Student: The target is a Streptococcus DUF4176 domain-containing protein: MAAASRQQLPVGSVVNISDEAANVVIIGQFPVVENDGDKGYYDFVGVTLPIGYDAKTLLFFNKEDINNVIFLGYIDAAFQSFLKEADSFEKETRLQKLKASQARREQDDL
The starting minibinder is: SSLNLLNDGDEFVLKHPIIFQGKPRKVKKLVLEDNKLYAIIEVEGKEVEFIIPVGGFKLSEDVVDQQFIPKEKAAEELLNQ

Computed backbone of the complex, before any changes:
Amino acid sequence: MAAASRQQLPVGSVVNISDEAANVVIIGQFPVVENDGDKGYYDFVGVTLPIGYDAKTLLFFNKEDINNVIFLGYIDAAFQSFLKEADSFEKETRLQKLKASQARREQDDL
Amino acid sequence: SSLNLLNDGDEFVLKHPIIFQGKPRKVKKLVLEDNKLYAIIEVEGKEVEFIIPVGGFKLSEDVVDQQFIPKEKAAEELLNQ
């Protein structure tokens, strides 16, 4: 299916994702995760609101896991440059794109 | 697929300026091209495009209500500076 591709949202965007009742703020782009020596990536890493980062739980998810965008984060020239690099990364990476397994990251397994 | 914030007959711009080359720049207009939304600013007589990467996502009414403003109201704000 060659539908228009979704692009990365800026850090600071707030979304609702599958299987998570709380809203999630995006805090990172293209996190690389290692599991049993195999590297893969997700589109985003986020934390639940209203507390945000609590040093315990990170949520890893992809564009297709986003049900609604609730707040659009900050956009500037650096973000625009990042989007070009993101397009290249997505086309050229040999890393496996991982599927979100849970709305909440398993602790201490990264 | 499109942005629900661009309902037929409505014109919106981003409420907040985009910082470009060290200066806040007001968004002049939004342009939809190839299923991508672009914010247009003017810098020294030239238009510069910034991708607003919401294409393909469902936007909540909160995004529209809080972060976008009708074009005619944005023009009013400019005149009041």

Tutor: All structures and outcomes here are computed predictions, with no binding measured.

Student: Binder F57 lies against target R6, L9, K63, I66 and V69. Binder Q67 touches target F71 and L72, hydrogen-bonding to the latter's backbone. How does F57D+Q67A rate?

Tutor: It is predicted to hurt, leaving no reliable pose. Aspartate probably suits that largely hydrophobic patch poorly, and alanine cannot make glutamine's hydrogen bond.

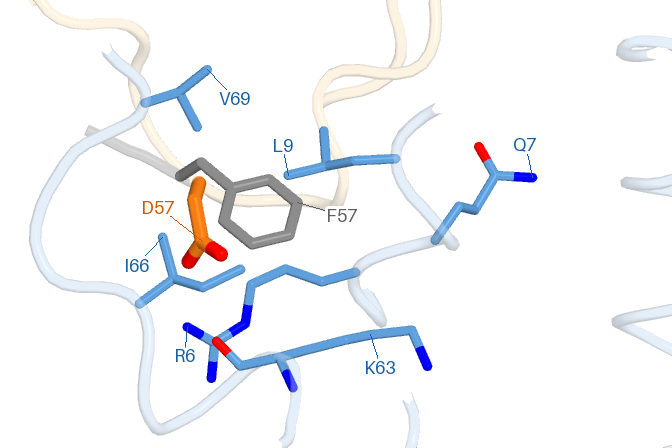
F57D is overlaid on the starting pose, old side chain gray and new orange, with target R6, L9, I66 and V69 blue. Each close-up shows one of several predicted models, with close polar atoms joined by dashes; the discussion ignores those that don't recur across predictions.

Student: Binder F50 touches target D76 and Q80, while binder S60 hydrogen-bonds twice to target V69. Does F50T+S60I enhance binding?

Tutor: No, predicted binding falls. The placement is uncertain, but losing either the ring or serine's hydroxyl could be responsible.

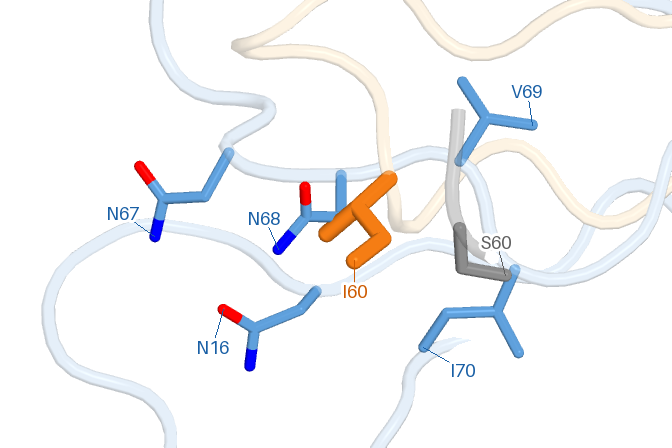
S60I is overlaid on the starting pose near target N68, V69 and I70.

Student: Binder I52 grazes target L72 and I75, and binder L59 rests on target V69. What is expected of I52V+L59Q?

Tutor: Binding is expected to diminish, with no dependable pose. A shorter side chain and a more polar one may both reduce hydrophobic contact.

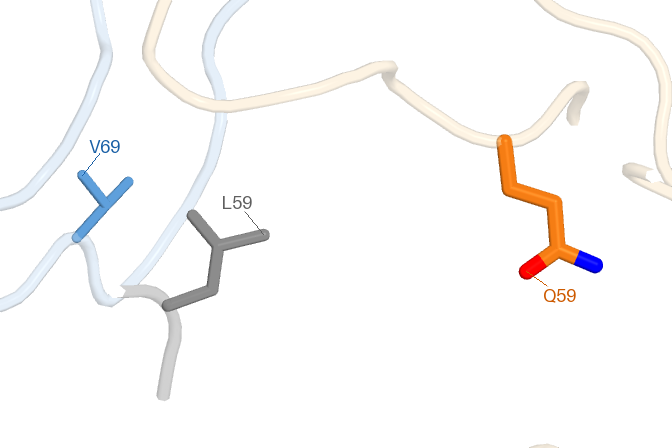
L59Q is overlaid on the starting pose beside target V69.

Student: Binder Q21 has no lasting contact, and binder G55 just brushes target R6. Does Q21E+G55V bind more tightly?

Tutor: Yes, far more tightly in the prediction, so it becomes the parent for the next round. Neither position changes its contacts, leaving the gain unexplained. Valine might stiffen the loop, but neither replacement is tested alone.

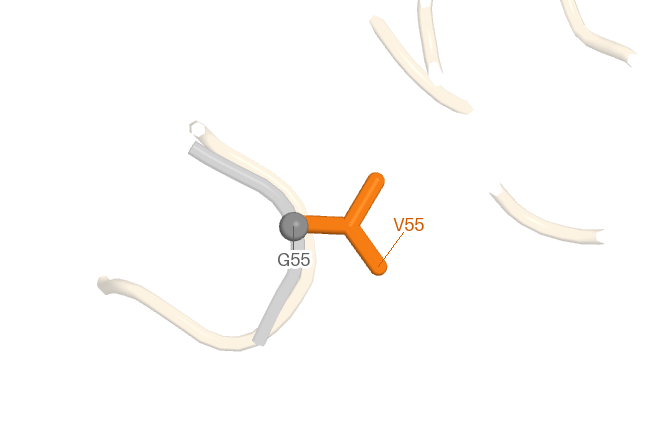
G55V is shown with no target residue near enough to draw.

Student: Binder G56 skims target R6, and F57 covers the patch around target L9. Does G56Q+F57Q help or hurt?

Tutor: It hurts predicted binding badly, and no clear pose emerges. The patch probably needs a ring, and the loop may need glycine's flexibility at 56.

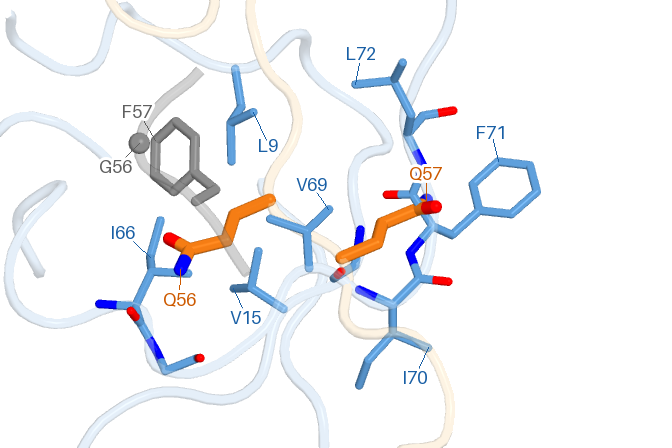
G56Q+F57Q is overlaid on the parent's pose near target L9, I66, V69 and L72.

Student: Binder F50 now meets target D76, A77 and Q80, and binder K58 pairs backbones with target V69. Does F50S+K58L enhance binding?

Tutor: No, modelled binding drops sharply. Serine hydrogen-bonds to target Q80, while leucine keeps the pairing and touches target N68. One polar bond seems a poor trade for the ring's broad contact, though leucine may share the blame.

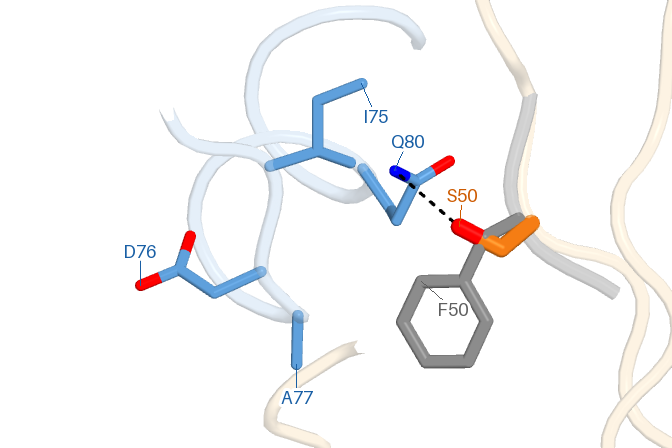
F50S appears with target I75, D76, A77 and Q80.

Student: What should G56E+K58N do, at those positions beside target R6 and V69?

Tutor: It is expected to diminish binding greatly. Yet binder E56 gains packing and a backbone hydrogen bond with target R6, and binder N58 keeps the pairing, touches target N68 and bonds to target N67's backbone. These contacts don't explain the loss; replacing glycine may strain the loop.

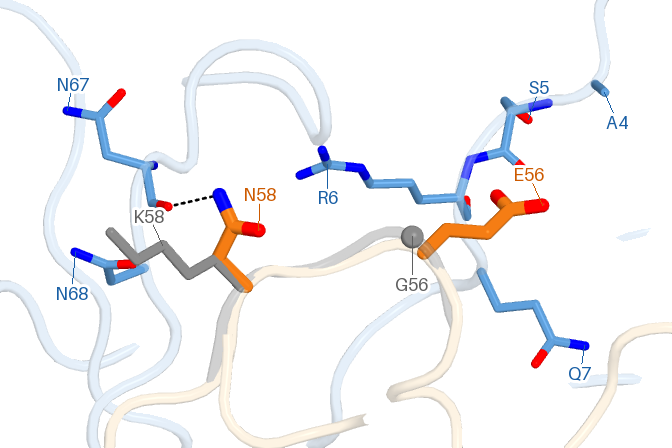
G56E+K58N appears with target R6, Q7, N67 and N68.

Student: Binder I52 rests on target I75, and Q67 still holds target F71 and L72. Does I52M+Q67V bind more tightly than the parent?

Tutor: No, computed binding is weaker. Methionine keeps the I75 contact, but valine only touches target L72. Losing F71 and the hydrogen bond is the likelier cost.

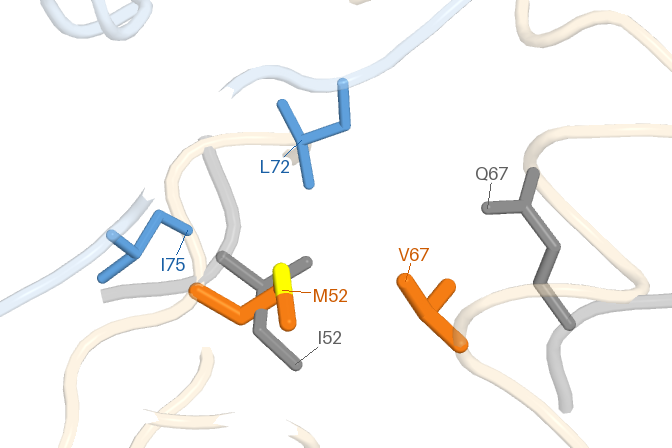
I52M+Q67V appears by target L72 and I75, with the parent overlaid on the new pose.

Student: Binder V54 touches target L72, and F57 occupies its original patch. How would you rate V54L+F57Y?

Tutor: It is predicted to help, and becomes the parent. Leucine reaches target V69 as well as L72. Tyrosine gives up target K63, keeps the other ring contacts and hydrogen-bonds to target Q7's backbone. Either the longer reach or the new bond could account for the gain.

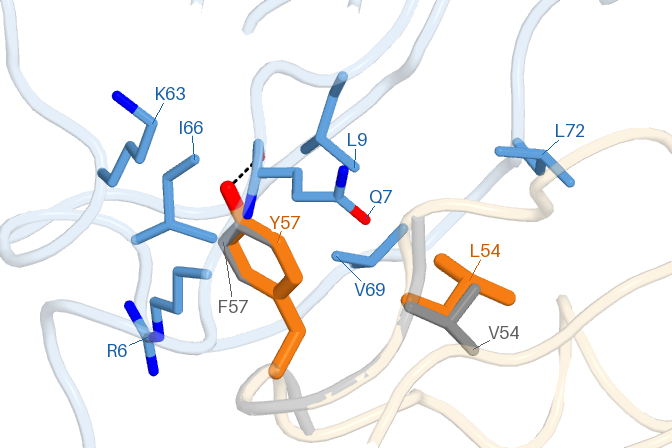
V54L+F57Y appears with target Q7, L9, K63, V69 and L72.

Student: Binder K58 touches target N68 and pairs with V69; binder Q67 retains its contacts. Does K58H+Q67F enhance binding?

Tutor: No, it reduces predicted binding. Histidine keeps only the pairing, phenylalanine merely touches target L72, and binder S60 shifts a hydrogen bond from target V69 to I70. A ring probably cannot stand in for glutamine's amide.

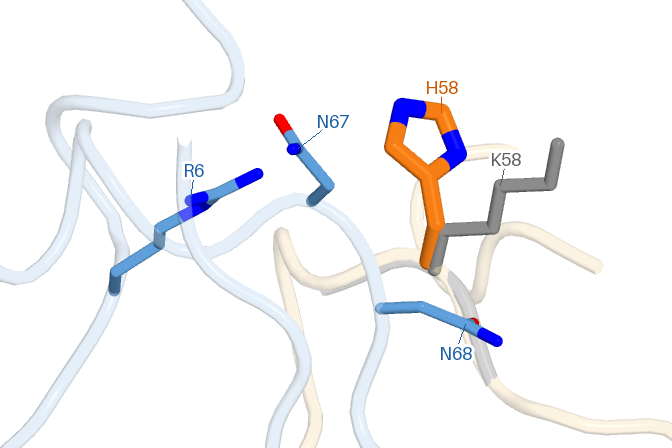
K58H appears with target R6, N67 and N68.

Student: Binder S60 bonds to target V69 and touches I70, while binder Q67 bonds to target L72. What is the outlook for S60V+Q67W?

Tutor: Binding is predicted to weaken. Valine retains the backbone pairing and touches target N68 and I70; tryptophan meets target L72 and I75. Both side-chain hydrogen bonds vanish, and added bulk apparently fails to compensate.

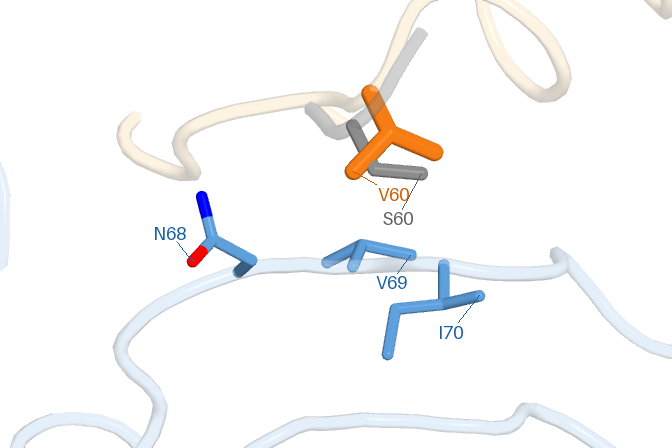
S60V appears with target N68, V69 and I70.

Student: Binder G56 now bonds through its backbone to target R6, and binder Y57 fills the neighbouring patch. Is G56N+Y57R tighter?

Tutor: No, it is predicted to be far weaker, with no settled pose. Charge on the hydrophobic patch, the loss of glycine, or both may be responsible.

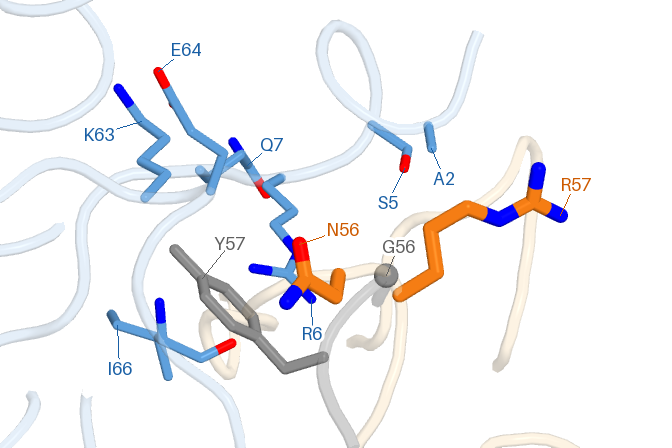
G56N+Y57R is overlaid on the parent's pose near target R6, Q7, K63 and I66.

Student: Binder L54 spans target V69 and L72, and binder Y57 bonds to target Q7. Is L54F+Y57F helpful, harmful or neutral?

Tutor: Very harmful, by prediction. Binder F54 touches only target L72, while F57 regains target K63 but loses the Q7 bond. Since earlier parents carry F57, a poorly fitting ring at 54 plausibly contributes.

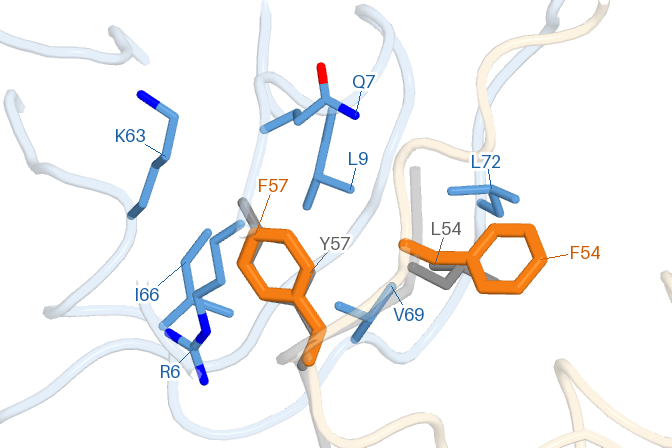
L54F+Y57F appears with target Q7, K63, V69 and L72.

Student: Binder V55 grazes target S5 and R6, near the patch under binder Y57. Does V55D+Y57D improve binding?

Tutor: No, computed binding falls steeply. Binder D55 forms a salt bridge with target R6 and touches V69, but binder D57 has no stable contact, and binder G56 and K58 lose their backbone bonds. A salt bridge seemingly cannot replace the aromatic anchor.

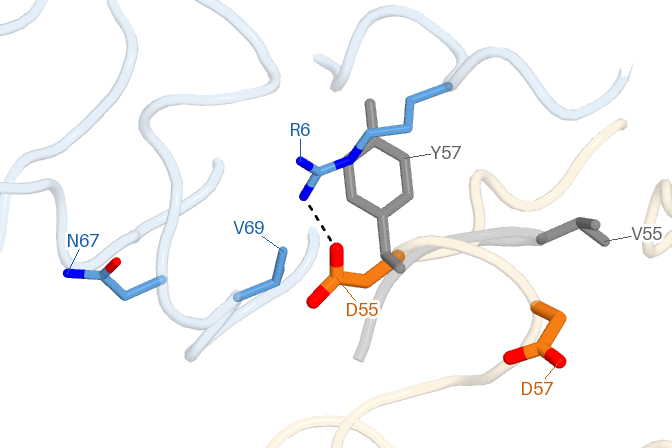
V55D+Y57D appears by target R6, N67 and V69, with the parent overlaid on the new pose.

Student: Binder V63 lies on target V69, I70 and F71, and binder Q67 on target F71 and L72. What is expected of V63I+Q67L?

Tutor: Predicted binding diminishes. Isoleucine adds target L72, but leucine loses target F71 and the hydrogen bond, again suggesting that glutamine matters.

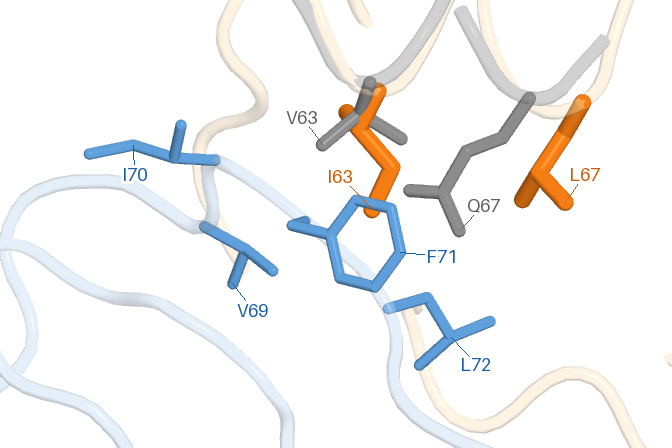
V63I+Q67L appears with target V69, I70, F71 and L72.

Student: Binder K36 scarcely reaches target Q7, and binder I52 only brushes target L72 and I75. Does K36E+I52L bind more tightly?

Tutor: Yes, predicted binding is tighter, making this the parent. Glutamate hydrogen-bonds to target Q7, and binder L52 and F50 both settle against target I75. An acceptor for Q7's amide and snugger hydrophobic packing may each contribute.

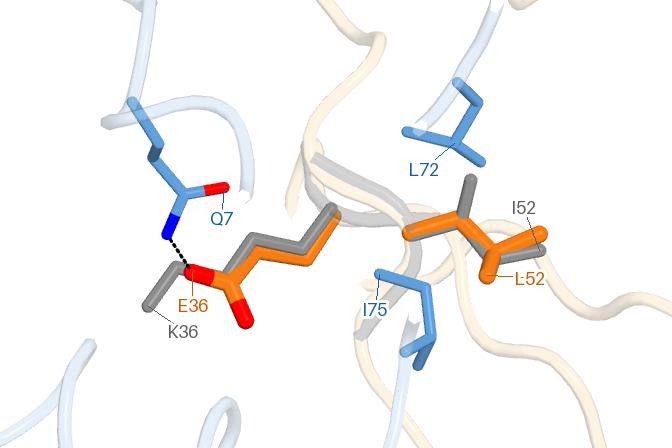
K36E+I52L appears with target Q7, L72 and I75.

Student: Binder S1 has no persistent contact, and V63 now touches target V69 and I70. How does S1N+V63F rate?

Tutor: It hurts modelled binding. Asparagine stays unengaged, and phenylalanine trades target V69 for L72. Binder F20 and E21 gain contacts around target I75, but binder F50, L52 and Q67 lose some, so the ring may be shifting the interface.

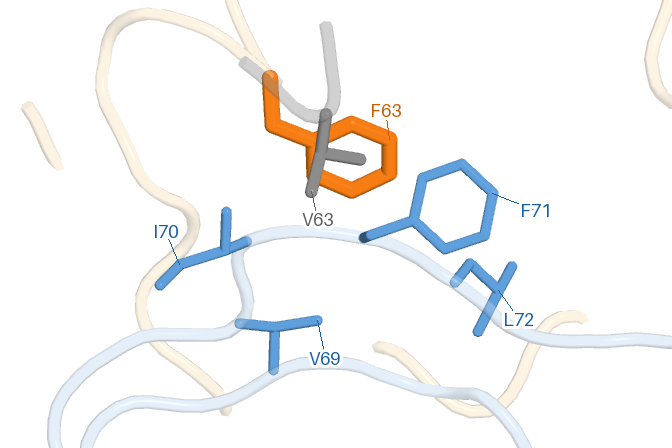
V63F appears with target V69, I70, F71 and L72.

Student: Binder V13 makes no regular contact, while L59 rests on target V69. Does V13E+L59I enhance binding?

Tutor: No, predicted binding is much weaker. Glutamate stays unengaged, isoleucine still touches V69, and binder S60 loses target I70. That hardly explains so large a drop; charge may unsettle the binder's first strand, or isoleucine's branching may distort the loop.

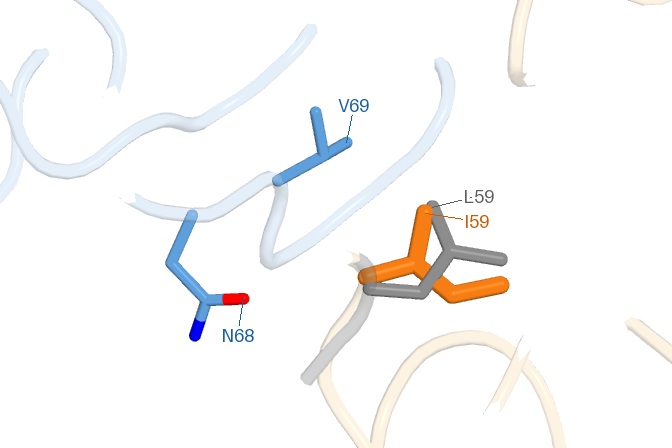
L59I appears with target N68 and V69.

Student: Which design comes out best?

Tutor: The one carrying Q21E+K36E+I52L+V54L+G55V+F57Y, with a confidently modelled interface and far better predicted binding than the start: SSLNLLNDGDEFVLKHPIIFEGKPRKVKKLVLEDNELYAIIEVEGKEVEFILPLVGYKLSEDVVDQQFIPKEKAAEELLNQ

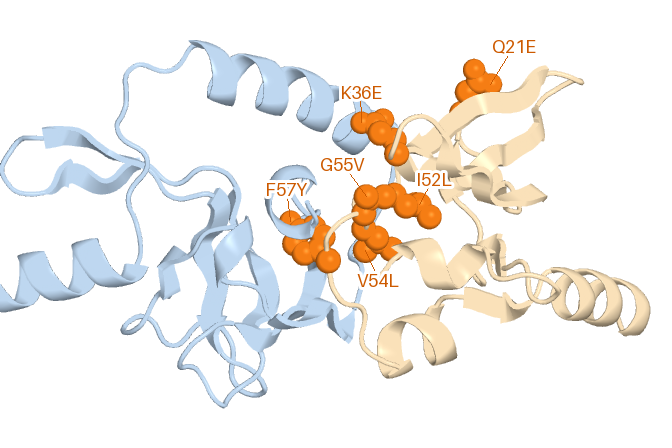
The final complex shows the target pale blue, the binder pale orange and the changed side chains as orange spheres.

Student: What does this target want from a binder?

Tutor: The predictions favor an aromatic ring at binder 57, against target R6, L9, I66 and V69, ideally tyrosine together with leucine at 54. Binder K58 and S60 pair with target V69's backbone, while L59 and V63 supply modest hydrophobic side chains alongside. Serine at 60 and glutamine at 67 add side-chain hydrogen bonds to the target's backbone.

Binder F50, I51, L52 and P53 provide a hydrophobic surface for target I75, F79, Q80 and L83. Binder E36, bonding to target Q7, is favored jointly with L52, as is E21 with V55.

Because the replacements come in pairs, individual blame remains an inference. Still, the predictions disfavor designs that put a charge or an amide at 57, shrink F50, replace G56, K58 or L59, crowd 54 or 63 with rings, or exchange the hydrogen bonds of S60 and Q67 for hydrophobic contact.